# Nanobody variants against a MULE transposase domain-containing protein

The target was a MULE transposase domain-containing protein from *Thelohanellus kitauei*.

Target sequence: MRDGTSYFRLIMWAHPQLLLILSRQSITAFLDGTFKCVPHLFKQCLILMVFDDETDLYVPVIYCLVQNKNEWTFWHFFHFIIVATNMKFNPACIVADFERGLMNSIRDQFPNTNIRGCFFSF

Starting nanobody, numbered sequentially along the chain: QVQLVESGGGLVQAGGSLRLSCAASGFTIEGNPLYWYRQAPGKEREWVAAIGPDGEYIRYADSVKGRFTISRDNAKNTVYLQMNSLKPEDTAVYYCNVFPLSSGGLLENYWGQGTQVTVSA

The predicted pose of the binder on its target:
Amino acid sequence: MRDGTSYFRLIMWAHPQLLLILSRQSITAFLDGTFKCVPHLFKQCLILMVFDDETDLYVPVIYCLVQNKNEWTFWHFFHFIIVATNMKFNPACIVADFERGLMNSIRDQFPNTNIRGCFFSF
Amino acid sequence: QVQLVESGGGLVQAGGSLRLSCAASGFTIEGNPLYWYRQAPGKEREWVAAIGPDGEYIRYADSVKGRFTISRDNAKNTVYLQMNSLKPEDTAVYYCNVFPLSSGGLLENYWGQGTQVTVSA
């Protein structure tokens, strides 16, 4: 049964052509989160970026509004992206803030990925 | 408007089989990832199976691997879950879900109303 309190909600924006970047070999992904300019019903905006060697820039690929900052939410954030890329999203490195639920989700979804903390992404 | 309607649930004895269907309307499933979830009374909704946009990449939760098979029929705009060797622990409301990430723009999960599966000992 779906009701308002037991139903989880993610709202994502992604350009289809940019999703192809997530399927490349040996990518470095950057995950950042902010409370800036998020709608009232949401807690955080997650931004998944990929370092583009050609332009030397971080390219935002996915924006996601989340209602909770728990491990279950982060796990599903990655889960939806993995499936949408036909399981090809498997970065060599993920750079993210050291939050317990986020780190657990990354380890579970990407057991062979190098996980690094980024102190420059505040 | 996007709708997902699950069917095929029911009461079955342990060791039995059921085939769930989820008919989509208001969008085409082709090019979109599709998912099955389940929710037992008093528990969080948990992921069961996923099938990628092209149908070649499939994932299952550890608890159902080897027993459940997800499939898609783009011509019928329908996703299926074949459930074999059912156990009492599989008792739950089963939901299909689409998250049309591949379509671009502002996207959100769409859920069906669910279909009850009850597995008796």
């Amino acid at each position: 049964m779906r009701d308002g309190t037991s139903y989880f909600r993610l709202i994502m924006w992604a350009h289809p052509q940019l999703l192809l970047i997530l399927s490349r070999q040996s990518i470095t992904a950057f995950l950042d989160g902010t409370f800036k300019c998020v709608p009232h019903l949401f807690k955080q905006c997650l931004i998944l970026m990929v370092f583009d060697d050609e332009t030397d820039l971080y390219v935002p690929v996915i924006y996601c509004l989340v209602q909770n900052k728990n491990e279950w939410t982060f796990w599903h954030f990655f889960h939806f992206i993995i499936v949408a890329t036909n399981m090809k999203f498997n970065p060599a490195c993920i750079v993210a803030d050291f939050e317990r639920g986020l780190m657990n989700s990354i380890r579970d979804q990407f057991p062979n990925t190098n996980i690094r903390g980024c102190f420059f992404s505040f | 408007q996007v709708q997902l309607v699950e069917s095929g649930g029911g009461l079955v004895q342990a060791g039995g089989s059921l085939r769930l269907s989820c008919a989509a309307s208001g969008f085409t499933i082709e090019g979109n990832p599709l998912y099955w979830y389940r929710q037992a009374p008093g528990k969080e909704r948990e992921w069961v199976a996923a099938i990628g946009p092209d149908g070649e990449y499939i994932r299952y939760a550890d608890s159902v691997k080897g027993r459940f098979t997800i499939s898609r029929d783009n011509a019928k705009n329908t996703v299926y879950l074949q459930m074999n060797s059912l156990k009492p622990e599989d008792t739950a409301v089963y939901y299909c879900n689409v998250f049309p990430l591949s379509s671009g723009g502002l996207l959100e999960n769409y859920w069906g109303q669910g279909t009850q599966v009850t597995v008796s000992a």

All structures and effects reported here were predicted computationally, and none was measured.

## CDR3 and CDR2 contacts

The first variant combined F99A and L107I in CDR3, and its predicted affinity was far lower than that of the starting design. Binder F99 had rested against target L10, M12 and F80, while the backbone of L107 hydrogen-bonded to that of target M12. The variant could not be placed reliably on the target. Removing an aromatic ring from a hydrophobic patch was a plausible cause, although L107I may have contributed.

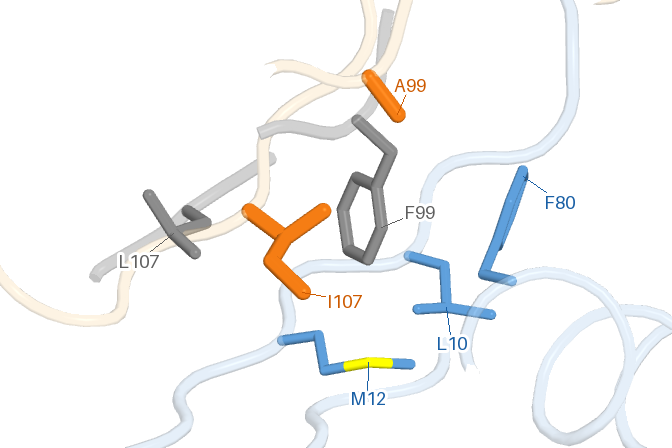
L107I and F99A near target L10, M12 and F80, with old side chains in gray, new ones in orange and target residues in blue. Each close-up shows one of several predicted models, with close polar atoms joined by dashes; the text follows the consensus of the predictions, so the two can differ.

Y57I in CDR2, paired with L107T, outperformed the starting design in silico and became the running best. I57 kept the tyrosine's contacts with target N86 and M87, and T107 kept the backbone bond to target M12. Binder N109 gained a hydrogen bond to the target F8 backbone, while binder Y35 lost one to the target F80 backbone. Neither position appeared to need its original side chain, but the gain could not be assigned to one mutation.

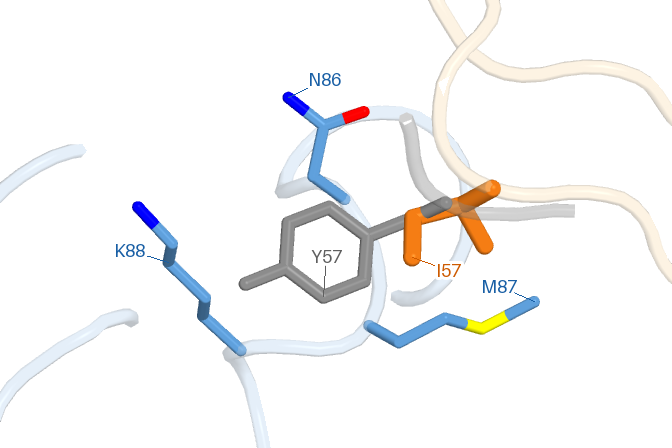
Y57I beside target N86, M87 and K88.

## The helical face and the CDR3 loop

Predicted affinity fell with Y35D in CDR1 and G105P in CDR3. Y35 had covered H79, F80 and V83 on a target helix, whereas the short, charged aspartate only hydrogen-bonded to H79. P105 preserved the backbone bond to target A14 and added contact with target W13, so lost packing on the helix seemed the likelier cause.

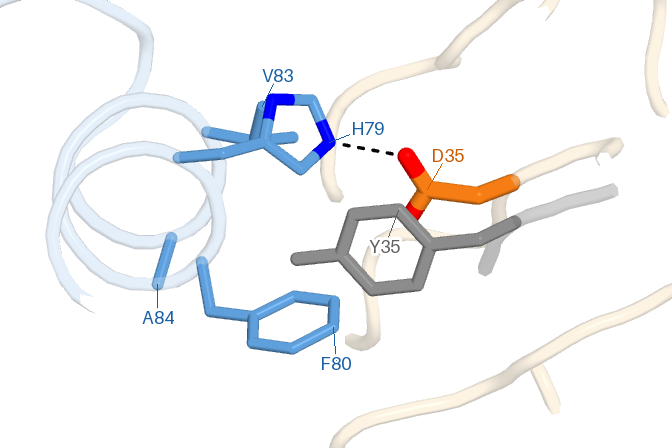
Y35D with target H79, F80, V83 and A84.

A variant carrying Y35Q and the CDR2 mutation D54S also underperformed the running best in silico. Q35 hydrogen-bonded to target H79 and touched F80 but lost V83, and S54 gave up the hydrogen bond to target N86. Binder P33, A50 and P53 also lost contacts with target V83 or A84, suggesting a looser fit along the helix.

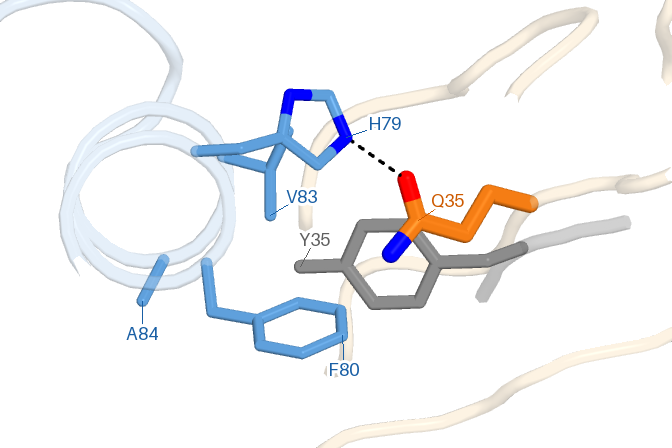
Y35Q with target H79, F80, V83 and A84.

Together, L106S and T107W gave a nanobody expected to be a much weaker binder. Position 106 switched from target I11 to W13. W107 kept the backbone bond and reached target M12, A14, L19 and I62, but binder L101 lost its contacts with target M12 and A84. The bulky indole may have crowded L101 out of its hydrophobic site.

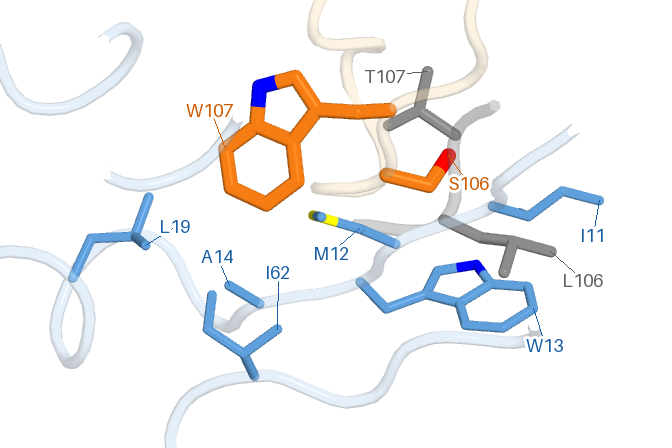
T107W and L106S among target I11, M12, W13, A14, L19 and I62.

Y35E with L106I lowered predicted affinity. E35 hydrogen-bonded to target H79 and touched V83 but no longer covered F80, while I106 moved from target I11 to W13. As in the Y35Q variant, binder P33, A50 and P53 lost contacts with the helix, suggesting that a flexible polar side chain was a poor substitute for the ring.

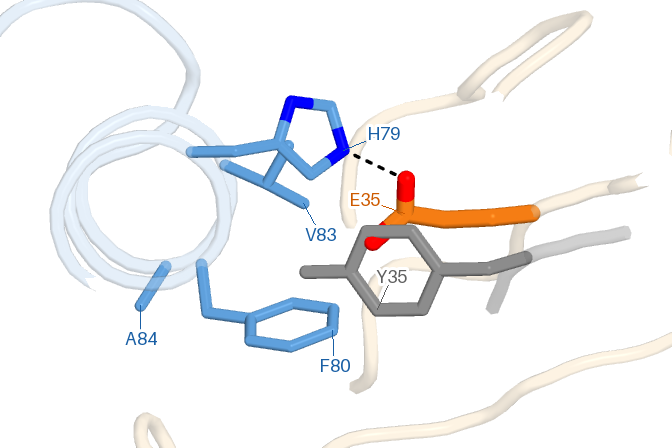
Y35E with target H79, F80, V83 and A84.

## Small and charged residues in CDR2 and CDR3

The combination of A50Q in CDR2 and G105Y was expected to bind far more weakly than the running best. A50 had sat against target V83, and G105 had formed a backbone bond with target A14. No dependable model of the complex emerged, so crowding by either larger side chain remained conjecture.

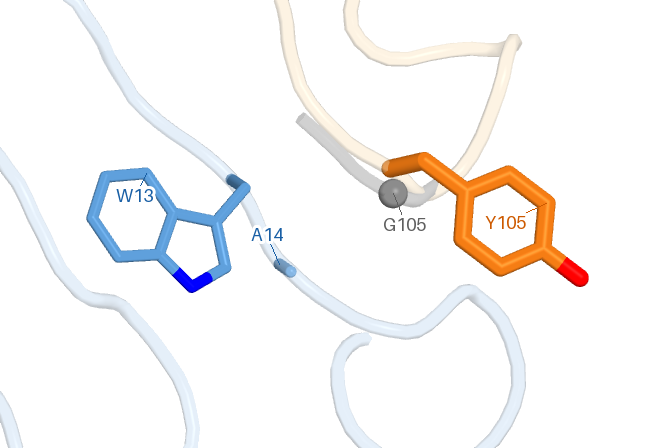
G105Y near target W13 and A14.

R59E in CDR2 and F99Y together underperformed by a wide margin in silico. R59 had hydrogen-bonded to target H79 and Q109 and lain against M87. The variant's binding mode was uncertain, but glutamate would reverse the charge and shorten the reach at position 59, and tyrosine would bring a hydroxyl to the hydrophobic patch around F99.

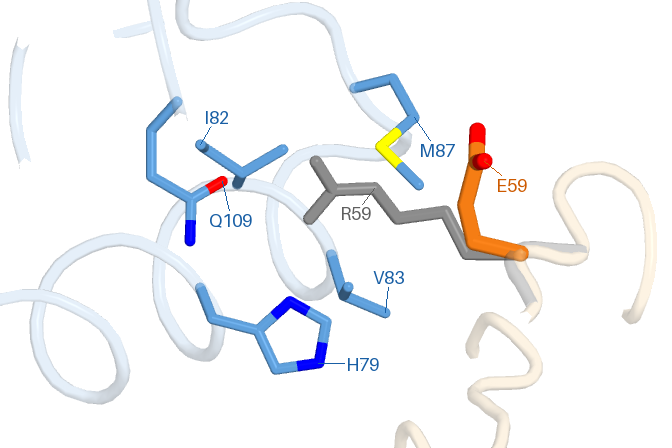
R59E, with the variant overlaid on the earlier design's pose, near target H79, I82, V83, M87 and Q109.

For G52D in CDR2 with T107G, predicted affinity was again much lower. G52 had only grazed target V83 and N86, and T107 had paired with the target M12 backbone. The complex could not be modelled with confidence. Aspartate may have lacked room, or glycine may have made the paired segment too flexible.

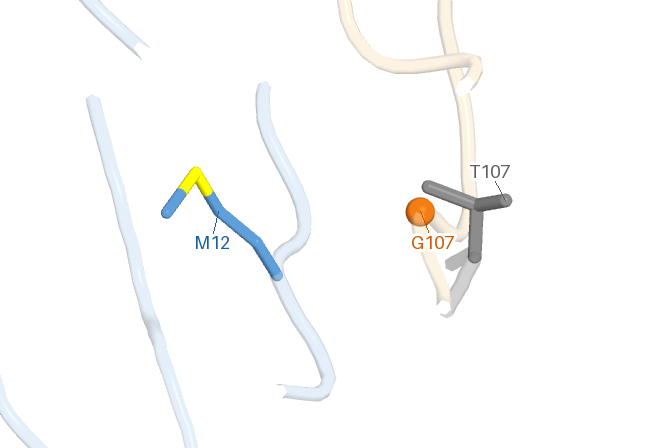
T107G beside target M12.

## Helix packing and the interface rim

Y35H with L106F yielded a lower predicted affinity. H35 retained all the tyrosine's packing partners and hydrogen-bonded to target H79, while F106 added target W13 to the I11 contact. Elsewhere, binder R45 lost a hydrogen bond to target W72, and binder N109 lost one to target L10. The local contacts did not explain the decline.

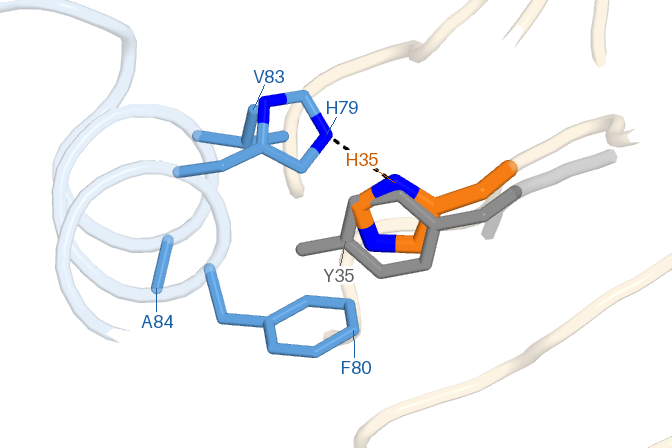
Y35H with target H79, F80, V83 and A84.

The CDR3 mutations S102I and G104N produced a much weaker predicted binder. Both positions made only marginal contact near target A14 and P16, before and after mutation. Contacts offered no explanation, though serine and glycine may have supported the loop's shape.

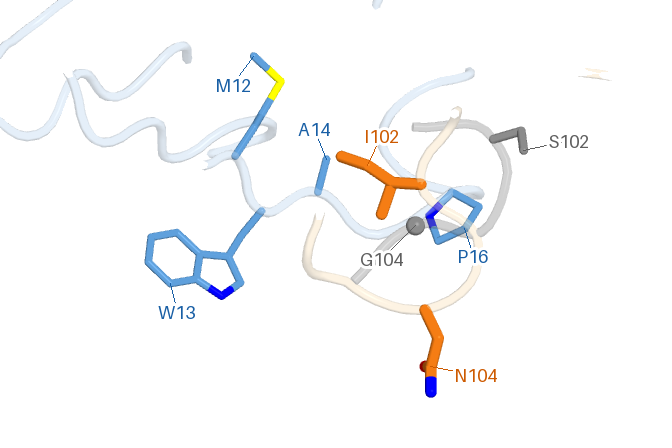
S102I and G104N near target M12, W13, A14 and P16.

Pairing Y35V with I57R sharply reduced predicted affinity. Valine scarcely reached target H79 and V83, and binder W47 lost its hydrogen bond to target H79. R57 retained contact with target N86 and M87 but placed a positive charge near target K88. Poorer packing and charge repulsion could both have contributed.

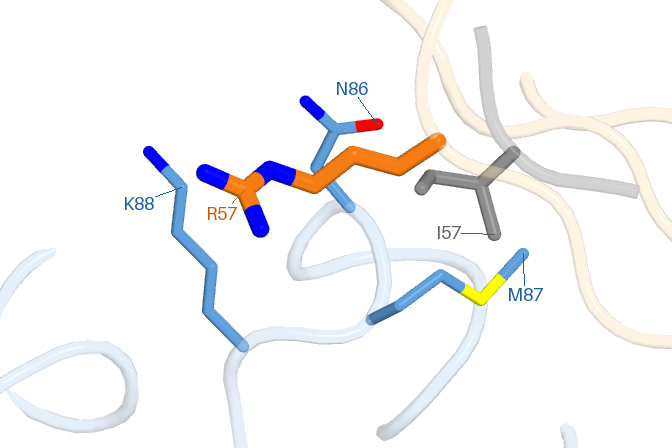
I57R beside target N86, M87 and K88.

## The CDR2 edge and hydrophobic CDR3 contacts

I57N with L106I raised predicted affinity, and this variant became the running best. The neutral N57 stayed against target N86 and M87, while I106 exchanged target I11 for W13. Binder Y37 and N109 gained packing on target F8 and F80, respectively, although binder G105 and N109 lost hydrogen bonds. L106I had earlier underperformed alongside Y35E, which cast further suspicion on that glutamate without isolating the source of this gain.

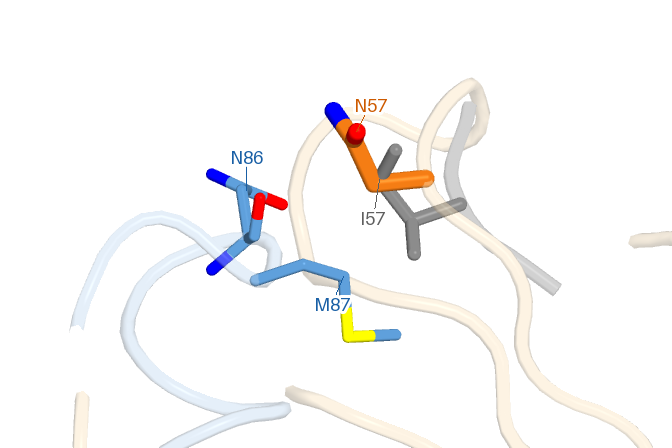
I57N beside target N86 and M87.

Against this new running best, R59Q with the CDR3 mutation L101W underperformed in silico. Q59 still touched target M87 but lost the hydrogen bonds to target H79 and Q109. W101 gained target A14 and lost I81. The arginine's reach, the leucine's fit or both probably mattered.

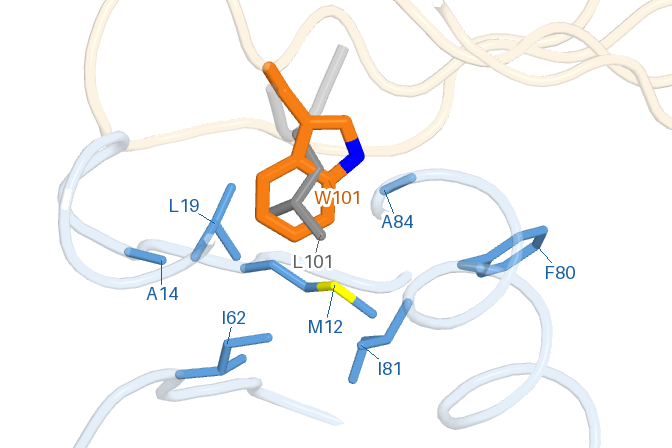
L101W among target M12, A14, L19, I62, F80, I81 and A84.

F99A combined with N109W in CDR3 was expected to be a weaker binder. A99 had no consistent contact with the target, and binder L101 lost target M12. W109 lay against target F80, as the asparagine had, and apparently did not make up for the missing phenylalanine.

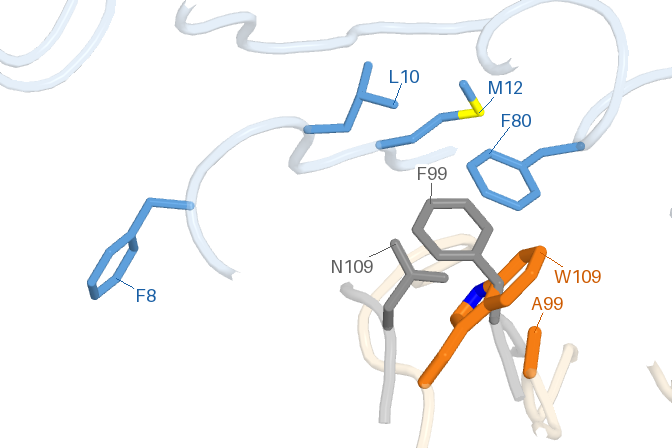
N109W and F99A near target F8, L10, M12 and F80.

## The complete interface

The best design overall carried Y57N, L106I and L107T. Its predicted affinity was far higher than that of the starting nanobody, and its interface was modelled with confidence.

Final sequence: QVQLVESGGGLVQAGGSLRLSCAASGFTIEGNPLYWYRQAPGKEREWVAAIGPDGENIRYADSVKGRFTISRDNAKNTVYLQMNSLKPEDTAVYYCNVFPLSSGGITENYWGQGTQVTVSA

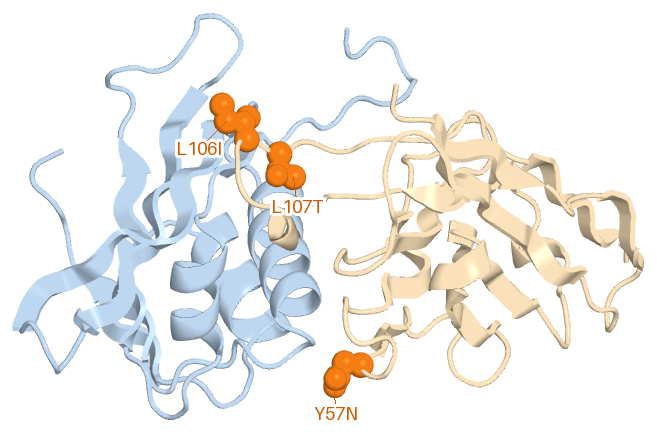
The final complex, with the target in pale blue, the binder in pale orange and side chains that differ from the start as orange spheres.

The predictions favored hydrophobic coverage of the target surface around M12, H79, F80 and V83, supplied by binder Y35, F99 and L101. They also favored the long R59 side chain reaching target H79 and Q109, a neutral residue at binder position 57, isoleucine at 106 beside target W13, and threonine at 107 pairing with the target M12 backbone. Binder Y37, W47 and W111 added aromatic contacts and E108 formed a salt bridge with target R9, though these positions were never varied.

Because mutations were paired, the cautions remained inferences. The predictions disfavored replacing binder Y35, F99 or R59, enlarging the small residues at 50, 52 and 102 or the glycines at 104 and 105, placing tryptophan at 101 or 107 or glycine at 107, and bringing positive charge near target K88.